Researcher: The target is a type II toxin-antitoxin system HicA family toxin from Methanomicrobiales: MRQFRSTLKSMNLLNQMSYESLWGFRGLKLRPVKAEAVIKVLEESGFSFARQKGSHVILQHPDGRSIVIPDHQGEELGRGVLRAIIRQAGLTREEFLTKLLR

The starting binder is a nanobody: QVQLQESGGGLVQAGGSLRLSCAASGTDFSINWMGWYRQAPGKERELVAGITFNGKTTYADSVKGRFTISRDNAKNTVYLQMNSLKPEDTAVYYCAVNDPDDSRPYTLKTYWGQGTQVTVSS

A model of the two together, with the target as the first chain:
């Protein structure tokens, strides 16, 4: 039931959160978000904060990946920057949005 | 100028141990990712082990439990302790350091050592 209800209308039940996540994936687009939220998603994906150089935050993964996040106080990251970060993190858009919405 | 110098390779019998060292010079890498790759003849270079500035590690499945990566930031050096060596571990081992490229967003500059041969005999 969980696997069926998490993907189809007839799953009203135990999986209200799963149902909402499924609809969220299909109905949501990347939108600008604050750097802090992106950093949290990357940390949940195995990256660690390494340093901040001016307005740039640098994150490292043990497998050698490194991501630079522009963190201008109060500003949101645009869609182009987000797409680049998602690609470099090795995430699909859906994986990123799932972690972001938690 | 950045230089990475590997040492500790050689010939060893199966079941034996070796410790590789990679001393970096020319700049301080205490906040950089460091790692070991290996390449056997006719195969692609593969990541063996990596370590972040703050000590998080990863290992190739084929070496988990047998190899240990560590770093000594005061000496600007990364180590690979290789235990329970097998003939399939025979390869040239390369030290690597990744540095974010400030002039090209979202790119890494990788510094490579010259490589050290590890040969494991039956």
């Amino acid at each position: 039931m969980r696997q069926f209800r998490s993907t189809l209308k007839s799953m009203n039940l135990l999986n209200q959160m799963s149902y909402e996540s499924l609809w969220g994936f299909r109905g949501l687009k990347l939108r600008p978000v604050k750097a802090e939220a992106v950093i949290k998603v990357l940390e949940e994906s195995g990256f660690s904060f390494a340093r901040q150089k001016g307005s740039h935050v640098i994150l490292q993964h043990p497998d050698g990946r490194s991501i630079v996040i522009p963190d201008h106080q109060g500003e949101e990251l645009g869609r182009g920057v987000l797409r680049a970060i998602i690609r470099q993190a090795g995430l699909t858009r859906e994986e990123f949005l799932t972690k972001l919405l938690r | 100028q950045v230089q990475l110098q590997e040492s500790g390779g050689g010939l060893v019998q199966a079941g034996g141990s070796l410790r590789l060292s990679c001393a970096a010079s020319g700049t301080d890498f205490s906040i950089n990712w460091m790692g070991w790759y290996r390449q056997a003849p006719g195969k692609e270079r593969e990541l063996v082990a990596g370590i972040t500035f703050n000590g998080k590690t990863t290992y190739a499945d084929s070496v988990k439990g047998r190899f240990t990566i560590s770093r000594d930031n005061a000496k600007n050096t990364v180590y690979l302790q290789m235990n329970s060596l097998k003939p399939e571990d025979t390869a040239v081992y390369y030290c690597a350091v990744n540095d974010p490229d400030d002039s090209r967003p979202y790119t890494l500059k990788t510094y490579w050592g010259q490589g050290t041969q590890v040969t494991v005999s039956s």

How does it sit?

Modeller: All structures and binding changes here are computed, not measured, and numbering runs sequentially along each chain. The nanobody's CDR1 and CDR2 cover target strand residues S48 to R51 and the Q60 to G64 turn. CDR3 reaches target K53, I58, G64, S66 and a helix bearing A84 and Q88.

Researcher: Take a mutant with F to K at position 53 and T to G at 57, both in CDR2.

Modeller: Predicted affinity falls sharply, and no reliable pose emerges. Binder F53 rests on target F49 and A50, while T57 only grazes target P62. Lysine may suit that nonpolar patch poorly, though the swaps aren't separated.

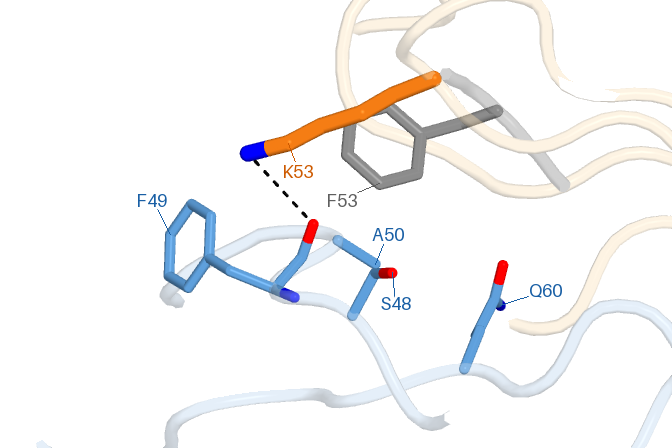
F to K at position 53 by target F49 and A50, with the old side chain gray, the new orange and target residues blue. Only one of the repeated predictions is pictured each time, with dashes for its possible hydrogen bonds; the text follows the consensus of the predictions, so the two can differ.

Researcher: What about I to K at position 31 and P to L at 100?

Modeller: The modelled interface improves, making this the current lead. Binder K31, like isoleucine, lies against target R51 and hydrogen-bonds through its backbone to Q60. Binder L100 keeps proline's contact with target I58 and adds K53. Target R51 gains bonds to binder D28 and N32, while binder D102 loses its salt bridge to target K53.

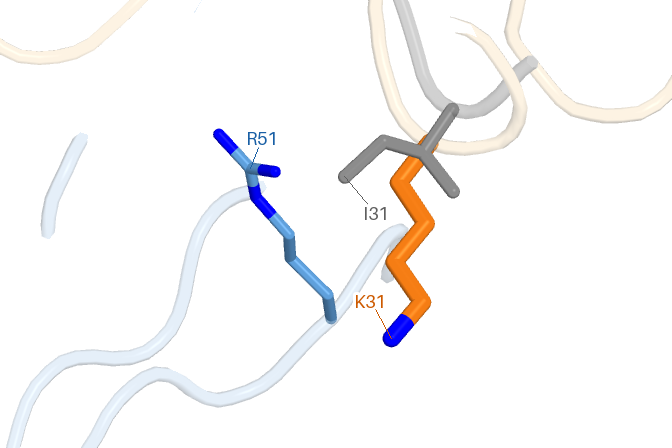
I to K at position 31 by target R51.

Researcher: And M to V at position 34 with N to K at 98?

Modeller: This ranks higher and becomes the current lead. Neither residue at 34 steadily touches the target. Binder K98 keeps asparagine's hydrogen bond to the target G64 backbone, trading another with S66 for packing against G64. Binder W33 gains a bond to target H61's backbone, and D28's salt bridge goes. Which swap helps is unclear.

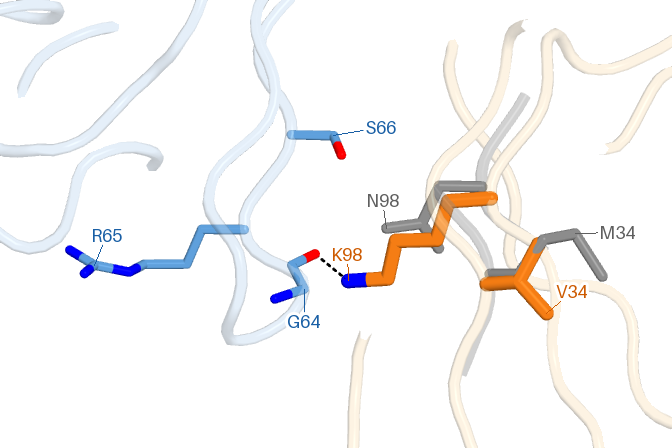
N to K at position 98 and M to V at 34, with target G64 and S66.

Researcher: N to H at position 32 and K to A at 56?

Modeller: It is a much poorer predicted binder, with no dependable placement. In the lead, binder N32 hydrogen-bonds to target R51, and K56 to target S48. Alanine cannot replace its bond, and histidine may fit badly.

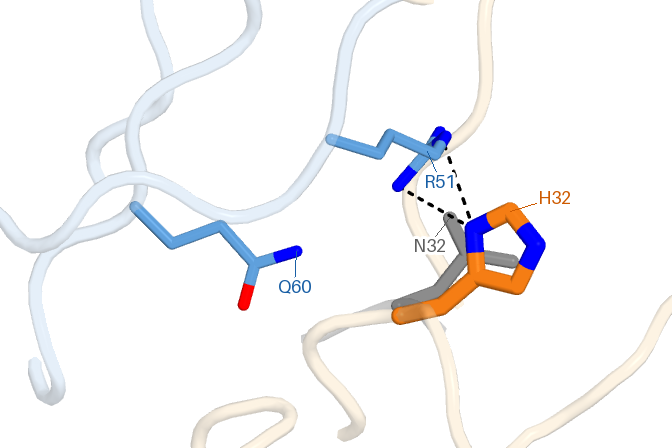
N to H at position 32 by target R51 and Q60.

Researcher: How about G to F at position 50 and T to S at 52?

Modeller: The mutant ranks far lower, and its pose is uncertain. Binder G50 skims target P62, so a ring may not fit there. Serine also lacks the methyl of T52, which nestles against target Q60 to P62.

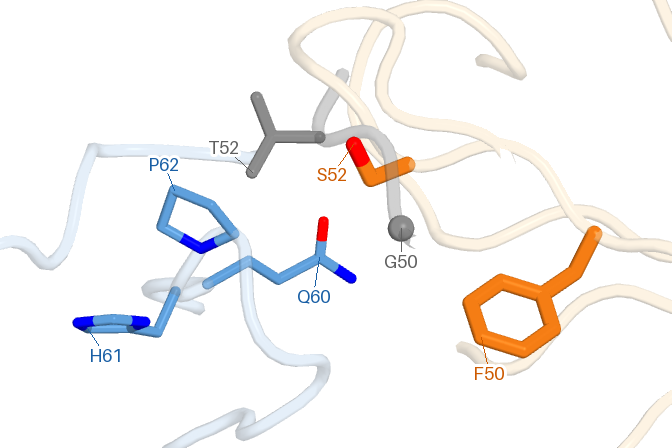
T to S at position 52 and G to F at 50, by target Q60 to P62.

Researcher: Suppose L to R at position 100 and Y to R at 106.

Modeller: That is predicted to impair binding severely. Binder R100 loses leucine's contact with target I58 and brings positive charge close to target K53, probably a repulsion. Binder R106 still meets target H56, as tyrosine does.

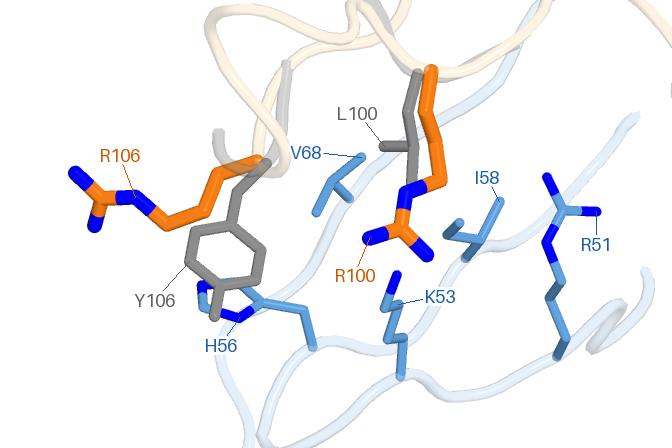
L to R at position 100 and Y to R at 106, by target K53, H56 and I58.

Researcher: In CDR3, D to P at position 102, T to R at 107 and L to M at 108?

Modeller: Predicted affinity rises, and all three enter the current lead. Position 102 has no lasting contact either way, while binder R107 newly brushes target V68, A84 and Q88. Binder M108 keeps leucine's contacts with target S66 to V68 and adds I58, perhaps because its flexible chain reaches further. Binder Y106 also gains a hydrogen bond to target S55 and packing on V68.

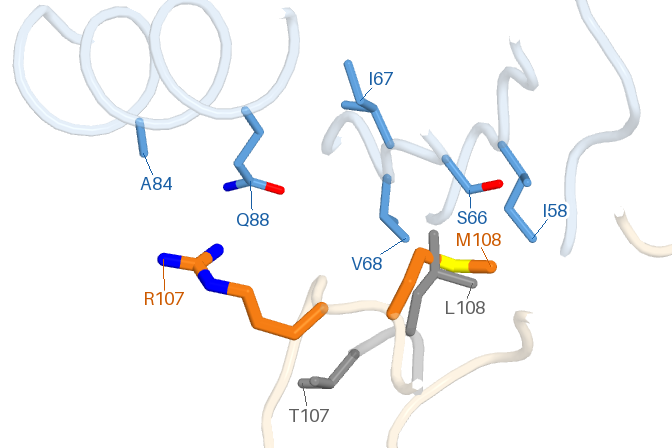
L to M at position 108 and T to R at 107, by target I58, V68 and Q88.

Researcher: K to D at position 31, Y to W at 106 and M to V at 108?

Modeller: The modelled interface deteriorates greatly. Binder D31 keeps lysine's contacts. However, W106 loses tyrosine's hydrogen bonds to target S55 and H72 and only grazes H56, V68 and P70, while the short V108 retains just target S66. The CDR3 losses are the likelier cause.

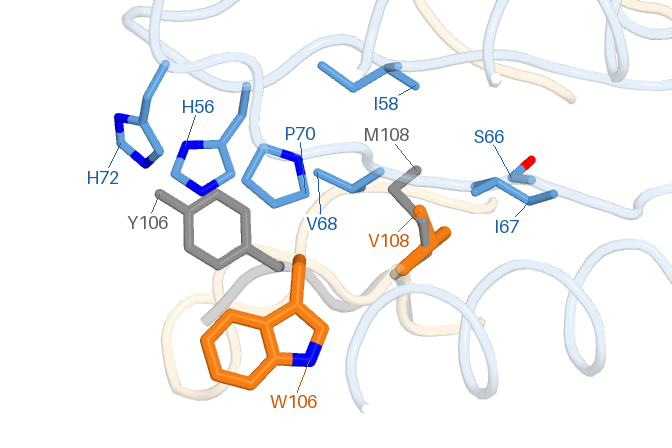
Y to W at position 106 and M to V at 108, by target H56, V68 and H72.

Researcher: What of T to L at position 52 and N to S at 54?

Modeller: Predicted binding is essentially unchanged, so the lead stays. Binder L52 covers target Q60 and P62 like threonine, adding H61, and S54 gives up a faint touch on target S48. Backbone bonds to target Q60 shift from binder K31 and F53 to K98. Threonine's hydroxyl seems dispensable.

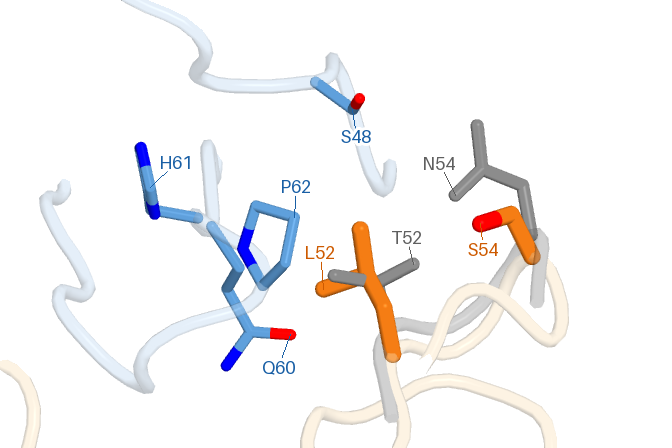
T to L at position 52 and N to S at 54, by target S48, Q60 and P62.

Researcher: K to I at position 31, K to G at 56 and P to E at 102?

Modeller: This ranks much lower. Binder I31 still lies against target R51 but loses its backbone bond there. Glycine at 56 forfeits both the hydrogen bond to target S48 and packing on P62, plausibly a substantial cost. Position 102 remains out of contact.

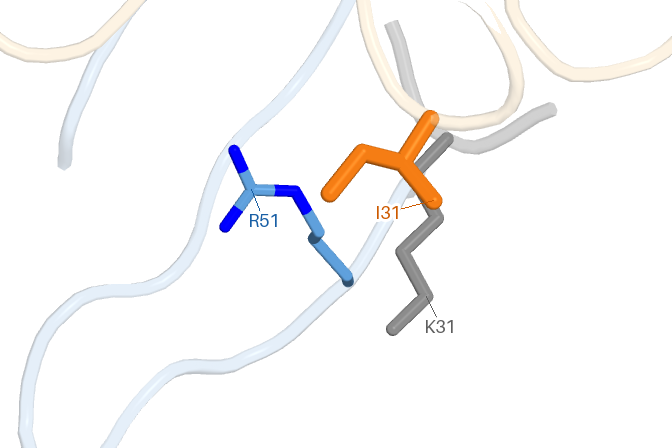
K to I at position 31 by target R51.

Researcher: T to S at position 58 with Y to R at 106?

Modeller: It is a poorer predicted binder. Binder S58 keeps target P62 but loses D63. Of tyrosine's partners, R106 keeps only target H56, suggesting that arginine cannot stand in for the ring and hydroxyl.

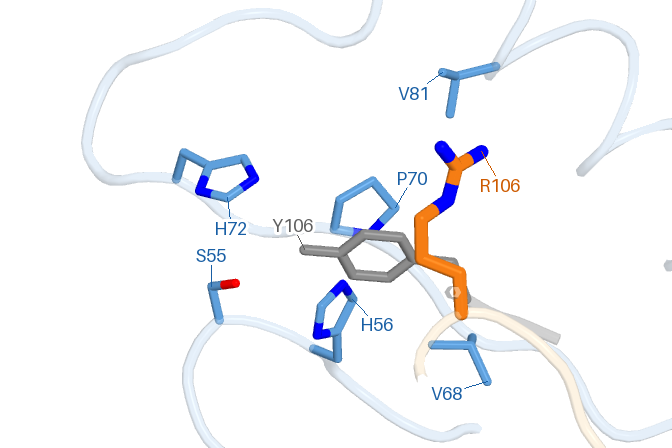
Y to R at position 106 by target S55, H56 and H72.

Researcher: Consider K to I at position 31, K to N at 98 and M to F at 108.

Modeller: Predicted affinity drops steeply. Binder I31 preserves lysine's contacts this time. N98 still bonds to target G64 but no longer packs against it or S66, and the rigid F108 misses target I67. Binder N32 and W33 also lose hold of target R51 and Q60, respectively, so the harm seems spread out.

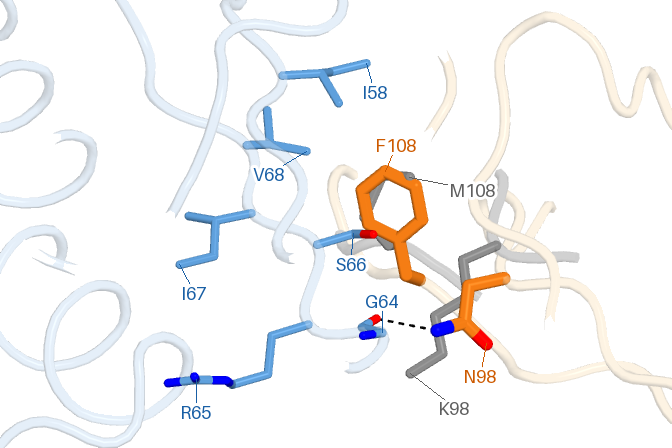
M to F at position 108 and K to N at 98, by target G64, S66 and I67.

Researcher: F to E at position 53 and L to F at 100?

Modeller: The modelled interface deteriorates badly. Binder F53 spans target S48 to A50 and Q60, whereas glutamate keeps only A50, again suggesting that charge suits this spot poorly. Binder F100 retains target I58 but trades V68 for R51 and K53, and binder K31 loses its contacts with target R51 and Q60.

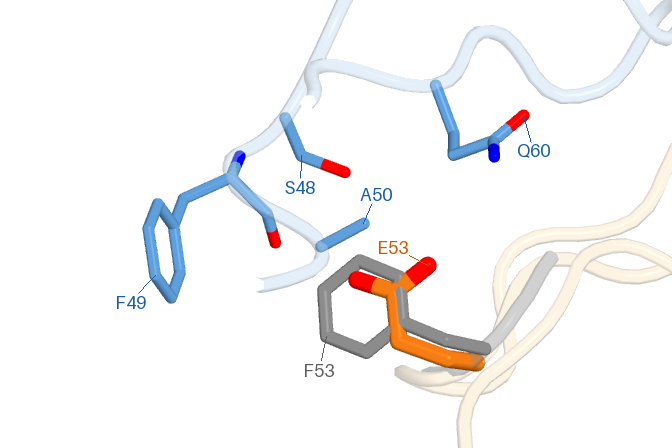
F to E at position 53 by target F49, A50 and Q60.

Researcher: N to E at position 32, G to V at 50 and K to D at 98?

Modeller: It ranks far lower, without a trustworthy pose. The swaps replace binder residues that meet target R51, P62 and G64, respectively. Valine may crowd P62, and aspartate lacks lysine's reach, but both are guesses.

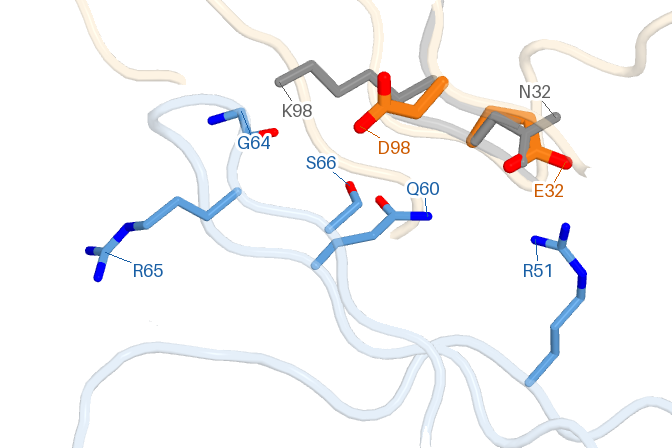
K to D at position 98 and N to E at 32, laid onto the earlier design's pose, by target R51 and G64.

Researcher: How do N to D at position 32, T to S at 52 and Y to T at 106 fare?

Modeller: They are predicted to impair binding greatly. Binder D32 turns the hydrogen bond with target R51 into a salt bridge. Yet S52 only skims target Q60 to P62, and T106 loses tyrosine's hydrogen bonds and most of its packing. The added charge pairing apparently cannot make up for smaller side chains.

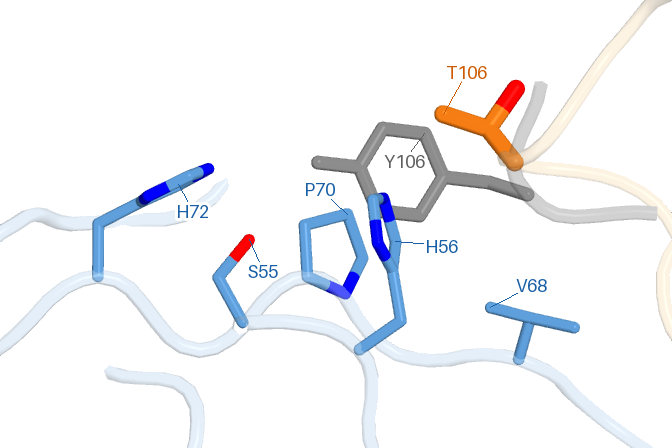
Y to T at position 106 by target S55, H56 and V68.

Researcher: W to F at position 33, D to G at 99 and R to V at 107?

Modeller: This is a far poorer predicted binder. Binder F33 keeps target D63 and G64 but loses Q60 and P62, lacking the ring NH that tryptophan can offer P62's backbone. Glycine removes binder D99's salt bridge to target R51, and V107 brushes only target V68.

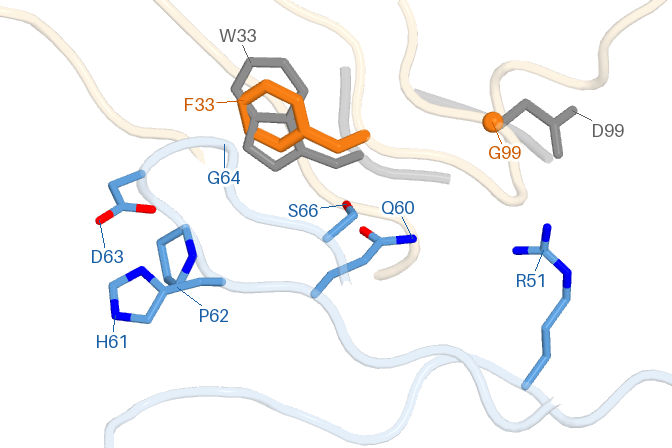
W to F at position 33 and D to G at 99, by target R51, Q60 and P62.

Researcher: And K to N at position 31, I to S at 51 and R to T at 107?

Modeller: Predicted affinity falls. Binder N31 keeps lysine's contacts, S51 newly grazes target P62, and T107 loses light touches on target A84 and Q88. Binder F53 and K98 shed some packing, but these small shifts offer no clear explanation.

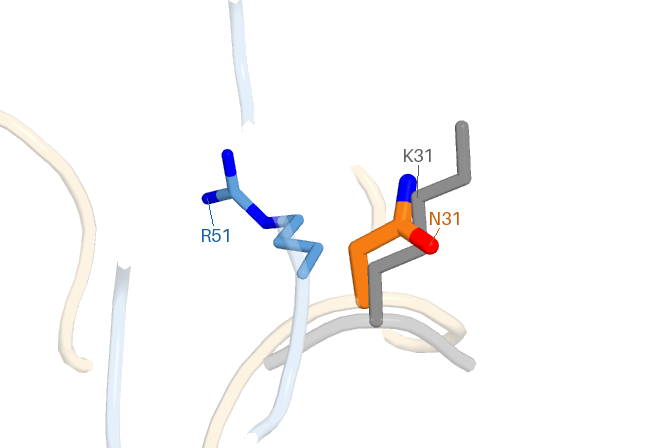
K to N at position 31 by target R51.

Researcher: K to N at position 98 with Y to R at 106?

Modeller: The mutant ranks much lower. Binder N98 keeps the bond to target G64 without lysine's packing, and R106 holds only target P70. Losing the tyrosine's hydrogen bonds probably compounds that thinner contact.

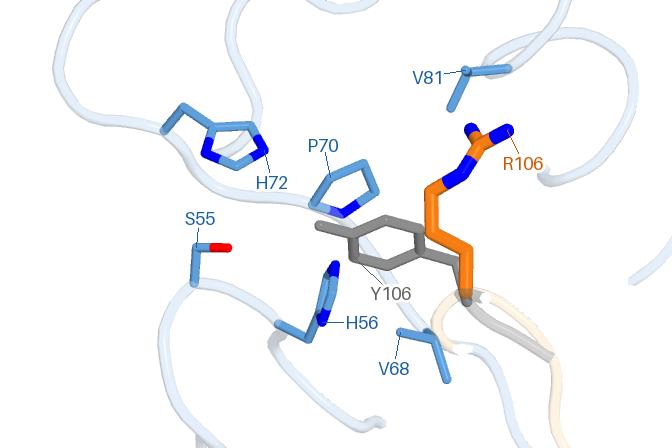
Y to R at position 106 by target S55, P70 and H72.

Researcher: N to Y at position 32 and G to I at 50?

Modeller: Predicted binding suffers heavily, and no pose is convincing. Larger residues replace binder N32, bonded to target R51, and G50, beside target P62. Every mutant enlarging position 50 lacks a reliable pose, which suggests crowding, though each carries other swaps.

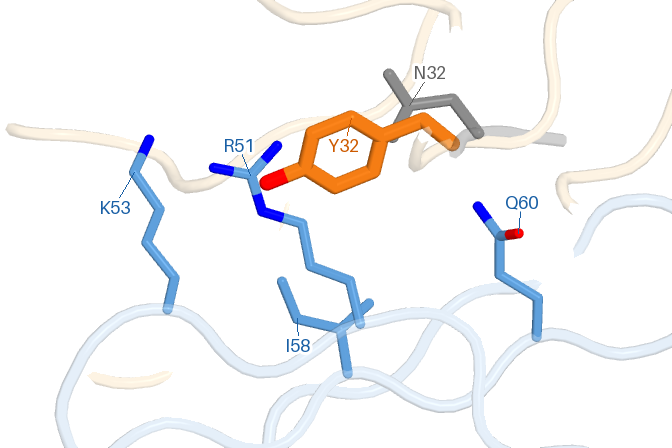
N to Y at position 32 by target R51 and Q60.

Researcher: Which design comes out best overall?

Modeller: The current lead, carrying K31, V34, K98, L100, P102, R107 and M108. It ranks far above the start, with a confidently modelled interface: QVQLQESGGGLVQAGGSLRLSCAASGTDFSKNWVGWYRQAPGKERELVAGITFNGKTTYADSVKGRFTISRDNAKNTVYLQMNSLKPEDTAVYYCAVKDLDPSRPYRMKTYWGQGTQVTVSS

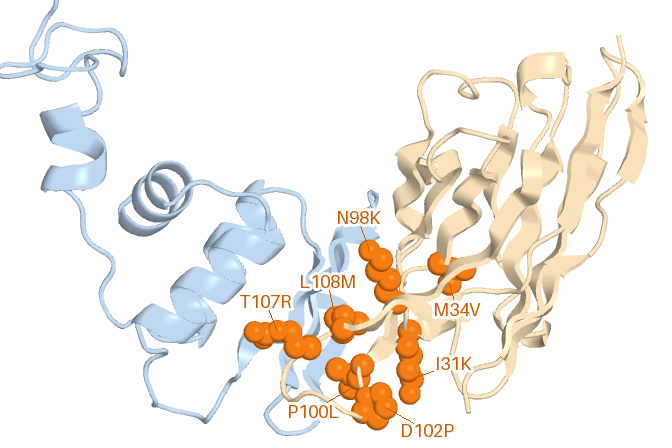
The final complex, with the target pale blue, the binder pale orange and side chains differing from the start as orange spheres.

Researcher: What does this target want from a binder?

Modeller: Around the target's Q60 to G64 turn, the predictions favor binder W33 for packing and hydrogen bonding, glycine at 50, threonine or leucine at 52, and lysine's long chain at 98. Along target S48 to R51, they favor aromatic F53 and polar partners in N32, K56 and D99. At position 31, the contacts depend little on side-chain identity.

Over target I58 and V68, they favor flexible nonpolar L100 and M108, with Y106 supplying a ring and hydrogen bonds near target H56. They disfavor bulk at 50, charge at 53, positive charge at 100 near target K53, and replacing Y106. Since the swaps always come in groups, each single-position preference remains an inference.